Fitting a helical minibinder to a DUF3168 domain-containing protein

The site on this Bacillaceae DUF3168 domain-containing protein poses a problem of mixed chemistry. Its strands and loops set aliphatic and aromatic side chains beside threonine hydroxyls and positive charges, and polar groups give up their water only at a cost. The binder is a helical design of 74 residues.

Target sequence: MNKVIEIRKAIQSAIKEAHPNVHFENAPDDAAYPYIVYNLPDSLNNGTLENFVLEVDGWDHPDNGDSTALEMMMDTVDKAMNRKTFVIAPDLFFTIYRDSRETITEKDKRLKHRRYTYQARTYGE

Starting binder sequence: SNVKYSKEEKEVFKKIIKALKKIDDVLSEKILKVLEKLDKDPNSKELRKELKELVKALLIVNKMIKKLLEMIAN

The two are predicted to dock like this:
Amino acid sequence: MNKVIEIRKAIQSAIKEAHPNVHFENAPDDAAYPYIVYNLPDSLNNGTLENFVLEVDGWDHPDNGDSTALEMMMDTVDKAMNRKTFVIAPDLFFTIYRDSRETITEKDKRLKHRRYTYQARTYGE
Amino acid sequence: SNVKYSKEEKEVFKKIIKALKKIDDVLSEKILKVLEKLDKDPNSKELRKELKELVKALLIVNKMIKKLLEMIAN
């Protein structure tokens, strides 16, 4: 069993329940807006607990520059993940907590970008 | 069994899944509270036992949801 792959599968499934257009690491060039990209850029293992940083990015390109739909999408995704427990095996589970949310400004003012950052804390071996 | 389920039966399964997801939410929150208590009392046998039971229950709930989803897809 590969712990990182199983954690990634659980996260993919949870986000997909909230929004169908979900990509790991990179969106395709022709990805339809709005879409989500998630990443596991970092982890820390101190011998007893492995803690993953999870970044979830929402993207939208509304013609009128209105980010309301993007904000609603990000909230729905957050409700699917924040303070949830994911059980992989009887002796392996992880919990997800939101650390932060931020607006990331793009050069194209109608390109809307939000980043929610989570801690995924693993328990067991 | 070679049973293929009707649209009406699949709607019942979806209602059961919805109820199971609510139970998942409750178990998830209880696990978080036990983890918070364990941060303050890490050697508690009572809290460790409670955590193991909650994780086991959540695994069972998730397996039931998975099975029902497979039945709907059939």
């Amino acid at each position: 069993m590969n712990k990182v792959i199983e954690i990634r599968k659980a996260i993919q499934s949870a986000i997909k329940e909230a929004h169908p257009n979900v990509h790991f690491e990179n969106a395709p060039d022709d990805a339809a807006y709005p879409y989500i990209v998630y990443n596991l850029p970092d982890s820390l293992n101190n011998g007893t607990l492995e803690n993953f940083v999870l970044e979830v990015d929402g993207w939208d390109h509304p013609d009128n520059g209105d980010s309301t739909a993007l904000e609603m999408m990000m909230d729905t995704v957050d409700k699917a993940m924040n303070r949830k427990t994911f059980v992989i095996a009887p002796d392996l589970f992880f919990t997800i907590y939101r650390d932060s949310r931020e607006t990331i400004t793009e050069k194209d003012k109608r390109l809307k970008h939000r980043r929610y950052t989570y801690q995924a804390r693993t328990y067991g071996e | 069994s070679n049973v293929k389920y009707s649209k009406e039966e699949k709607e019942v399964f979806k209602k059961i899944i919805k109820a199971l997801k609510k139970i998942d939410d409750v178990l998830s929150e209880k696990i978080l509270k036990v983890l918070e208590k364990l941060d303050k009392d890490p050697n508690s046998k009572e809290l460790r036992k409670e955590l193991k039971e909650l994780v086991k229950a959540l695994l069972i709930v998730n397996k039931m949801i998975k099975k029902l989803l497979e039945m709907i897809a059939n």

All structures and binding outcomes here are computational estimates, and none has been measured. Each variant is made from the parent sequence, meaning the best binder so far, and its substitutions carry forward only if it is predicted to improve on that parent.

1. Leu32, in the binder's first helix, rests against target Arg83, Thr95 and Tyr97. What is the binding outcome of changing leucine 32 to isoleucine? Prediction: an improvement. Ile32 keeps target Arg83 and Tyr97, and binder Ser28 gains a backbone hydrogen bond to target Thr85. Branching nearer the backbone may seat the helix better. Ile32 joins the parent sequence.

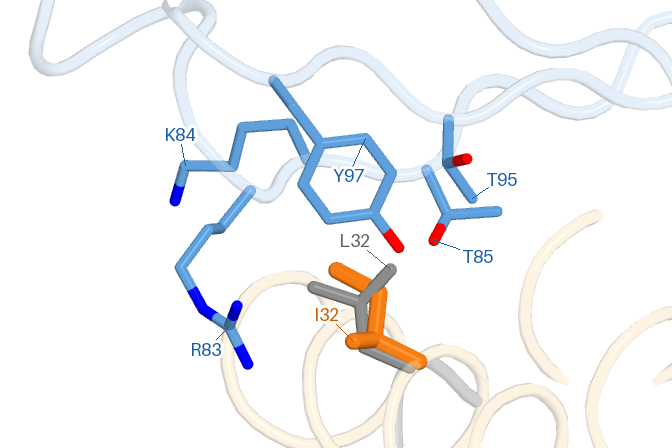
Leucine 32 to isoleucine, with the old side chain gray, the new one orange, and target residues including Arg83, Thr95 and Tyr97 blue. Each close-up shows one of several predicted models, with close polar atoms joined by dashes; the text follows the consensus of the predictions, so the two can differ.

2. Binder Leu35 touches target Phe93 and Tyr123, while Leu59, in the binder's second helix, meets target Val87 and Pro90. What do leucine 35 to valine and leucine 59 to glutamine do to the strength of the complex? Prediction: they weaken it greatly. No reliable binding arrangement emerges. Either the shorter valine or the polar glutamine could spoil hydrophobic packing.

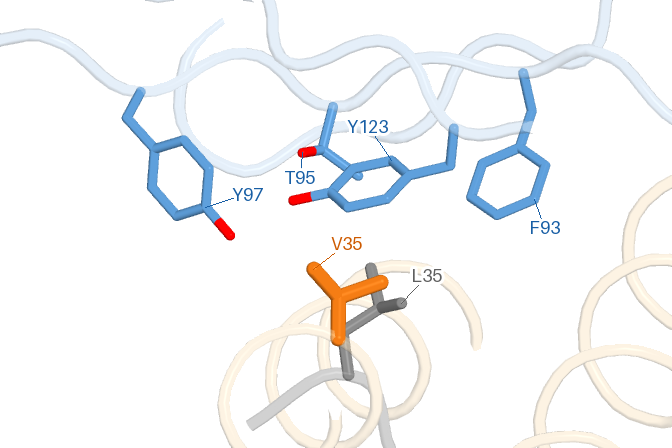
Leucine 35 to valine, with target Phe93, Thr95, Tyr97 and Tyr123.

3. Binder Lys21, in the first helix, forms a salt bridge with target Glu17. True or false: lysine 21 to alanine changes binding very little? Prediction: false; binding deteriorates sharply. The binder cannot be placed with confidence, suggesting that this charge pair helps orient it.

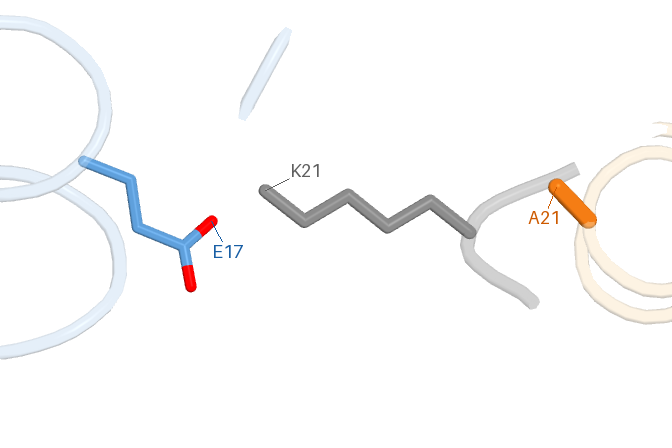
Lysine 21 to alanine, with target Glu17.

4. Binder Leu58, in the second helix, lies against target Thr85 and Val87. How is binding affected by leucine 58 to lysine? Prediction: negatively. Lys58 retains both contacts and hydrogen-bonds to the target's Thr85 backbone, while binder Leu59 reaches target Ala89. However, binder Ser28 loses its backbone bond to target Thr85, binder Glu29 its salt bridge to target Arg83, and binder Ile32 its contact with target Tyr97. Accommodating lysine may displace the first helix.

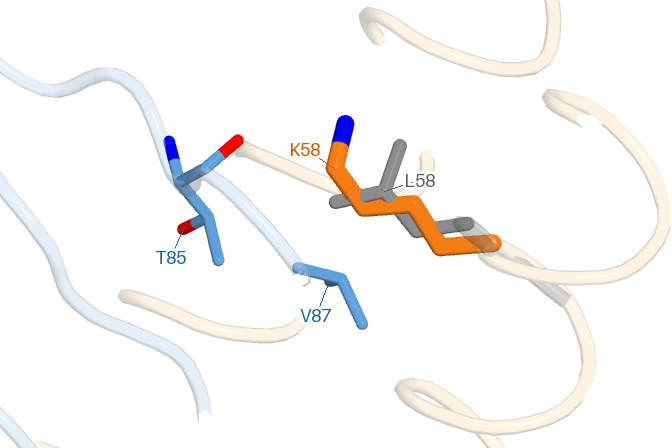
Leucine 58 to lysine, with target Thr85 and Val87.

5. Binder Leu51, in the second helix, touches target Phe93. Does the leucine 51 to arginine variant bind better or worse than the parent sequence? Prediction: neither; it is about the same. Arg51 still meets that ring, probably using its hydrocarbon stem in place of leucine. The parent keeps Leu51.

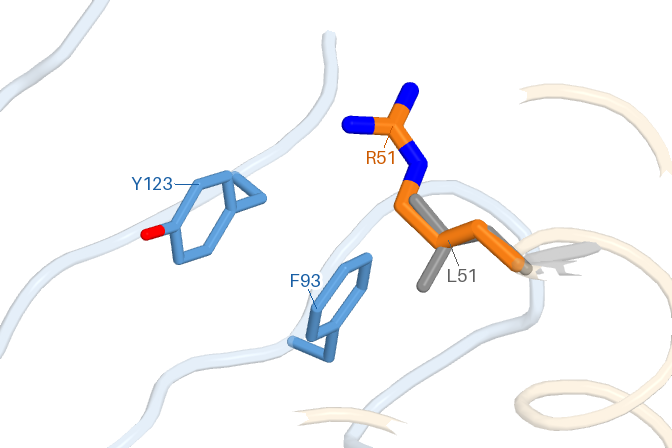
Leucine 51 to arginine, with target Phe93 and Tyr123.

6. In the binder's first helix, Glu29 pairs with target Arg83 and Ile31 sits against target Thr85. Would glutamate 29 to aspartate with isoleucine 31 to tyrosine be expected to raise or lower binding? Prediction: lower it, most likely by a lot. No convincing complex is modelled. The shorter acid may lack reach, or the ring may crowd the target strand; the two effects cannot be separated.

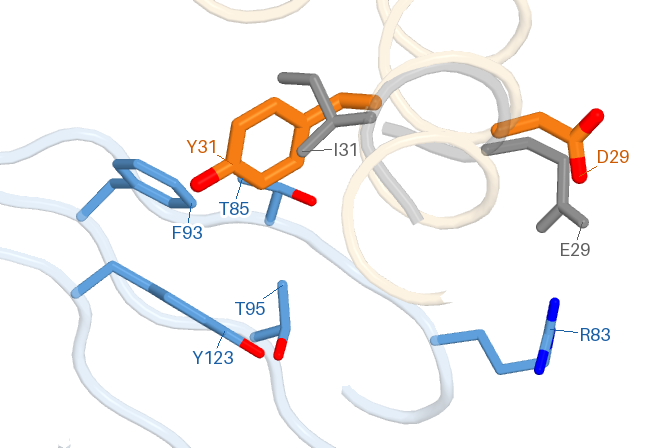
Glutamate 29 to aspartate and isoleucine 31 to tyrosine, overlaid on the parent's pose, with target residues including Arg83 and Thr85.

7. Binder Glu29 makes a salt bridge with target Arg83. What is the binding outcome of glutamate 29 to glutamine? Prediction: no meaningful shift. Gln29 hydrogen-bonds to that arginine's backbone instead, so a neutral side chain of similar length apparently makes up for the charge pair. The parent keeps Glu29.

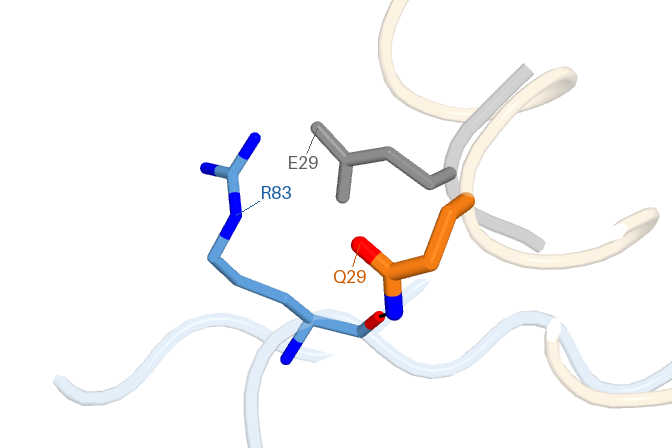
Glutamate 29 to glutamine, with target Arg83.

8. Binder Glu36, farther along the first helix, also pairs with target Arg83. What does glutamate 36 to lysine do to the strength of the complex? Prediction: it weakens it. Lys36 finds no lasting partner, and binder Ser28 loses its backbone bond to target Thr85. A positive charge is plausibly unwelcome beside arginine.

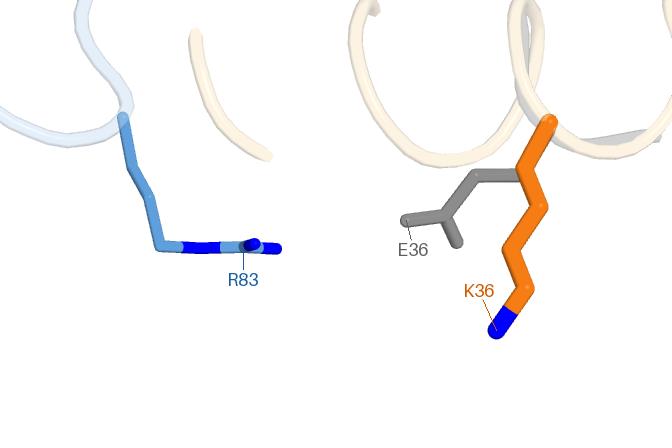
Glutamate 36 to lysine, with target Arg83.

9. Binder Ile32 nestles against target Arg83 and Tyr97. True or false: isoleucine 32 to arginine changes binding very little? Prediction: false; binding deteriorates severely. The model settles on no dependable placement. A long cation probably fits poorly in a packing position next to the target's own arginine.

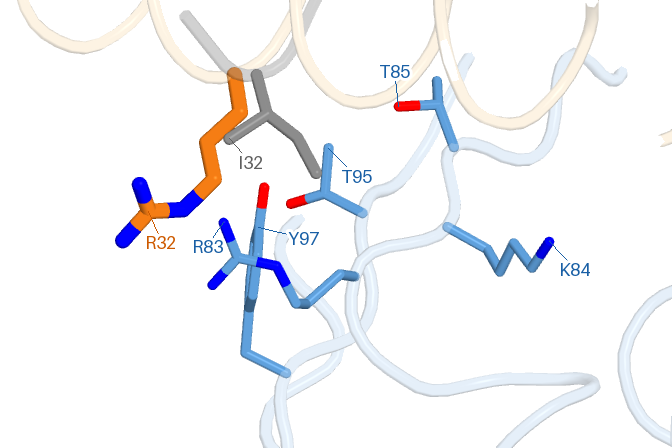
Isoleucine 32 to arginine, with target residues including Arg83, Lys84 and Tyr97.

10. Binder Leu59 contacts target Val87 and Pro90, where a strand runs into a loop. How is binding affected by leucine 59 to tryptophan? Prediction: positively. Trp59 keeps both contacts and adds target Ala89, so the broad indole likely covers more of this nonpolar patch. Trp59 joins the parent sequence.

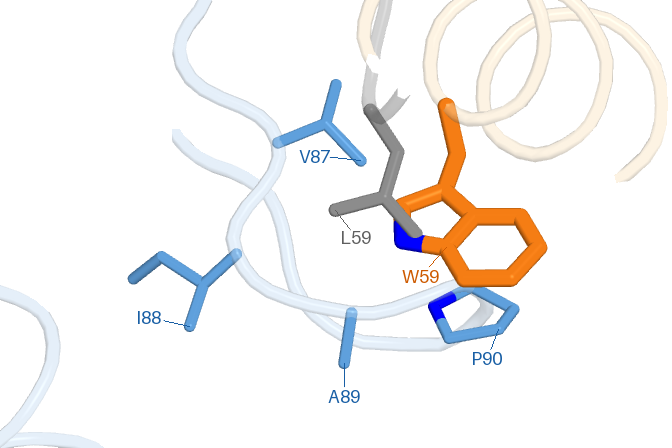
Leucine 59 to tryptophan, with target Val87, Ile88, Ala89 and Pro90.

11. Binder Ser28 now only grazes target Thr85, while binder Leu58 contacts target Thr85 and Val87. Does a variant with serine 28 to histidine and leucine 58 to isoleucine bind better or worse? Prediction: much worse. No trustworthy docking results. Histidine may be too large for serine's space, though the altered branching at position 58 could also contribute.

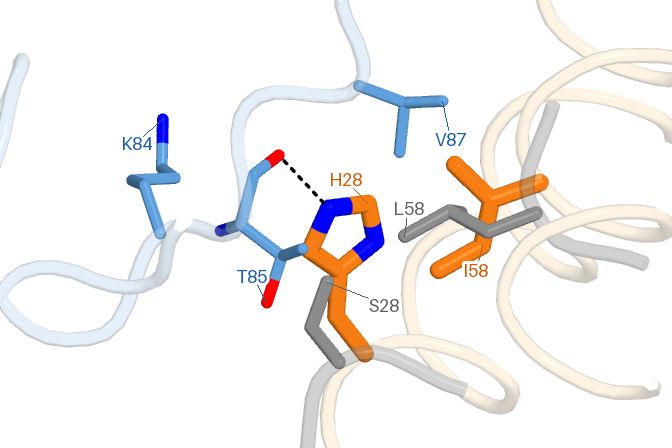
Serine 28 to histidine and leucine 58 to isoleucine, with target Lys84, Thr85 and Val87.

12. Binder Leu58 spans target Thr85 and Val87. Would leucine 58 to threonine be expected to raise or lower binding? Prediction: lower it, most likely. Thr58 reaches only the valine, and binder Glu29 loses its salt bridge to target Arg83. In this sequence, the smaller side chain seems to surrender packing without compensation.

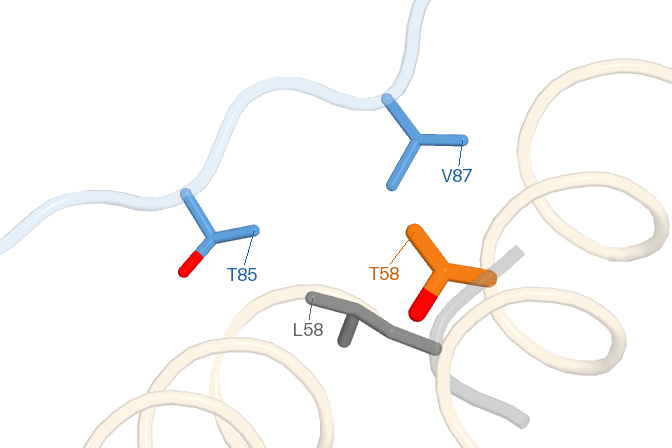
Leucine 58 to threonine, with target Thr85 and Val87.

13. In the current parent, binder Glu36 has no persistent target contact, and Pro42, in the binder's loop, makes a backbone hydrogen bond to target Thr48. What is the binding outcome of glutamate 36 to lysine with proline 42 to glutamate? Prediction: a large reduction. Neither new residue holds a contact. Losing proline may loosen the loop, but Lys36 is unfavorable alone in variant 8 and may share the blame.

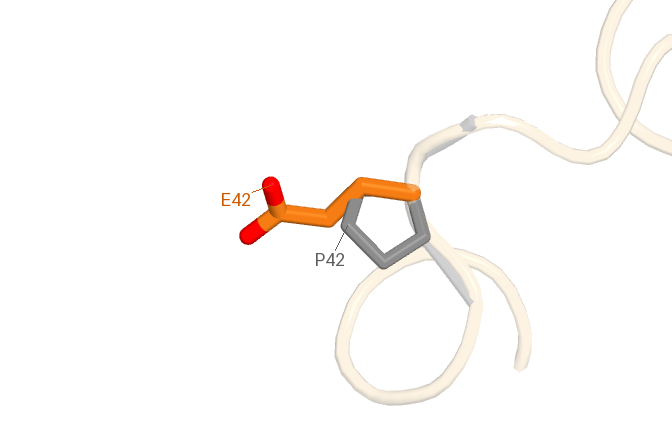
Proline 42 to glutamate, with the parent overlaid on the variant's pose and no target residue near enough to draw.

14. Binder Lys52, in the second helix, leans on target Tyr123. What does lysine 52 to tyrosine do to the strength of the complex? Prediction: it weakens it. Tyr52 makes no consistent contact with the target. Perhaps the flexible lysine can lie along the target's ring where a rigid aromatic cannot.

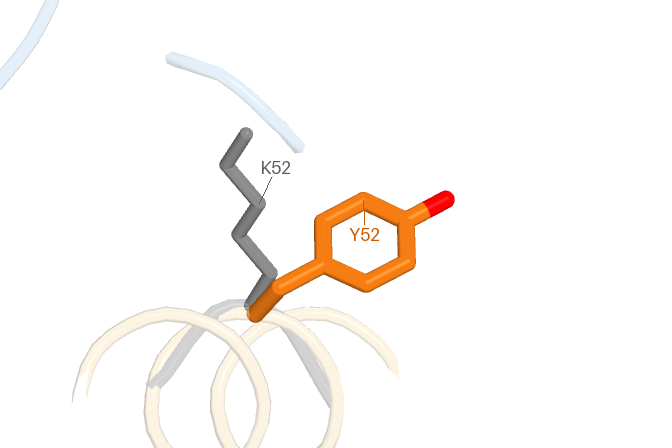
Lysine 52 to tyrosine, with the parent overlaid on the variant's pose and no target residue within drawing range.

15. Binder Glu29 pairs with target Arg83, and binder Lys56, in the second helix, just brushes target Pro90. True or false: glutamate 29 to threonine with lysine 56 to serine changes binding very little? Prediction: false; binding deteriorates. Neither shorter residue stays in touch with the target. The lost salt bridge is a plausible cause, although neither substitution is tested alone.

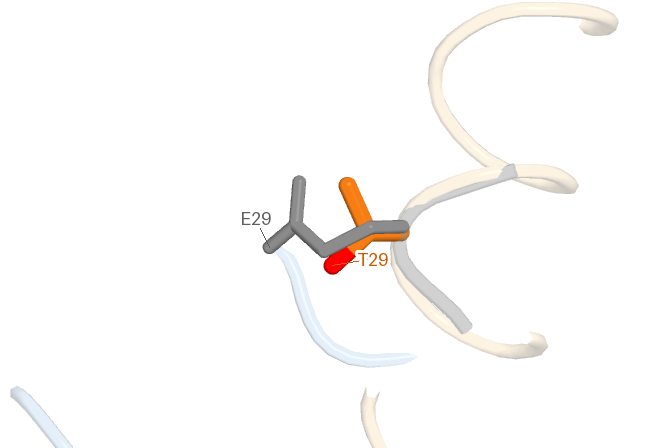
Glutamate 29 to threonine, with the parent overlaid on the variant's pose and no target residue close enough to show.

16. Binder Leu58 touches target Thr85 and Val87, whereas binder Leu69, late in the second helix, has no regular target contact. How is binding affected by leucine 58 to threonine with leucine 69 to glutamine? Prediction: positively. Thr58 meets only the valine, and Gln69 has no steady partner. Binder Ser28 gains hydrogen bonds to target Thr85 and the target's Arg83 backbone, binder Ile32 reaches target Thr95, and binder Leu35 leaves target Phe93. Comparison with variant 12 shows that Gln69 makes the difference when Thr58 is present, though its own contacts do not explain why. The helices may settle differently. Both substitutions join the parent sequence.

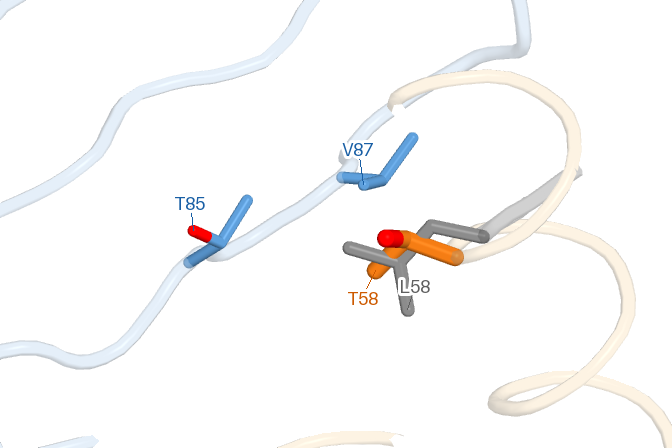
Leucine 58 to threonine, beside target Thr85 and Val87.

17. Binder Leu51 now lies against target Phe93 and Tyr123. Does the leucine 51 to phenylalanine variant bind better or worse? Prediction: worse; binding drops steeply. Its position on the target becomes uncertain. Since flexible arginine is tolerated in an earlier parent, the trouble may be the ring's rigid width.

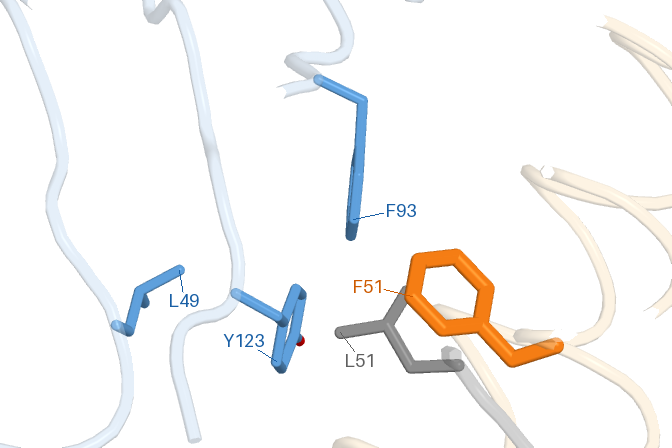
Leucine 51 to phenylalanine, with target Leu49, Phe93 and Tyr123.

18. Binder Leu35 now sits among target Leu49, Thr95 and Arg121. Would leucine 35 to glutamate be expected to raise or lower binding? Prediction: lower it, most likely by a wide margin. Glu35 hydrogen-bonds to target Thr95 and Tyr97 and touches target Thr95 and Tyr123; binder Leu38 also meets the latter. But binder Asp25 and Ser28 both lose target Lys84, and Ser28 loses its bond to the target's Arg83 backbone. The new bonds probably cannot repay these losses and the cost of burying a charge.

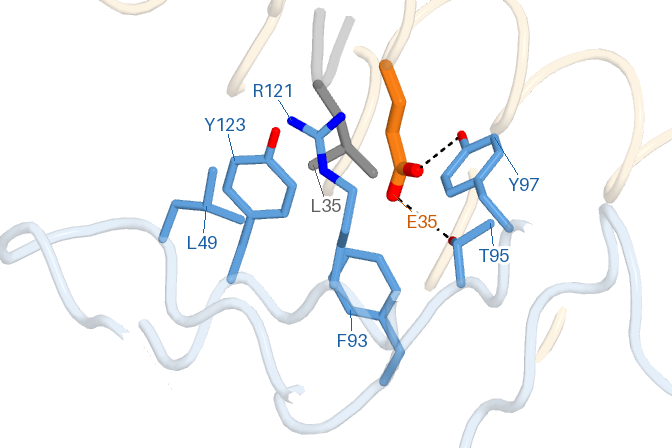
Leucine 35 to glutamate, with target residues including Thr95, Tyr97, Arg121 and Tyr123.

19. Binder Glu29 pairs with target Arg83, and binder Leu35 contacts target Leu49, Thr95 and Arg121. What is the binding outcome of glutamate 29 to aspartate with leucine 35 to arginine? Prediction: a large reduction. No credible bound arrangement appears. Aspartate may fall short of its partner, and Arg35 may be repelled by target Arg121; either could be responsible.

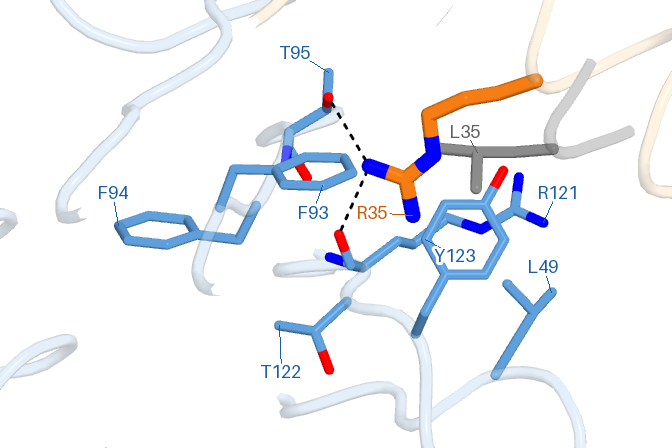
Leucine 35 to arginine, with target residues including Leu49, Thr95 and Arg121.

The best design is variant 16, which is predicted to bind far better than the start and has a confidently modelled interface. It carries leucine 32 to isoleucine, leucine 58 to threonine, leucine 59 to tryptophan and leucine 69 to glutamine.

Final binder sequence: SNVKYSKEEKEVFKKIIKALKKIDDVLSEKIIKVLEKLDKDPNSKELRKELKELVKATWIVNKMIKKLQEMIAN

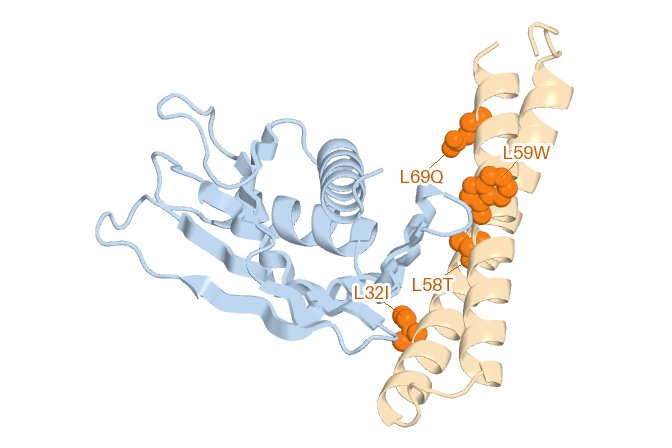
The whole final complex, with the target pale blue, the binder pale orange and side chains that differ from the start as orange spheres.

For this target, the predictions favor a largely aliphatic center on the binder. Ile31 covers target Thr85, Ile32 meets target Arg83, Thr95 and Tyr97, and binder Leu35 and Leu38 share target Leu49. From the second helix, Leu51 and Val55 cover target Phe93, and flexible Lys52 lies on target Tyr123. A large ring is favored at binder position 59, over target Val87, Ala89 and Pro90.

Around that center, they favor polar partners with suitable reach. Binder Asp25, Glu29 and Asp39 pair with target Lys84, Arg83 and Arg121 respectively, and glutamine serves about as well at position 29 in an earlier parent. The binder's small Ser28 hydrogen-bonds to the target strand, while its Pro42 and Arg48 hold target Thr48. Binder Lys21 and Glu36 are worth keeping, although their salt bridges are absent from the final model. Thr58 is favored over leucine only in the company of Gln69.

The predictions disfavor arginine at binder position 32, glutamate at 35, lysine at 36 or 58, and the aromatic rings tried at 51 and 52. Bulk at 28 or 31 and shorter side chains at 29 are also suspect, though that evidence comes only from paired substitutions. Above all, they favor new contacts that leave the rest of the interface largely in place.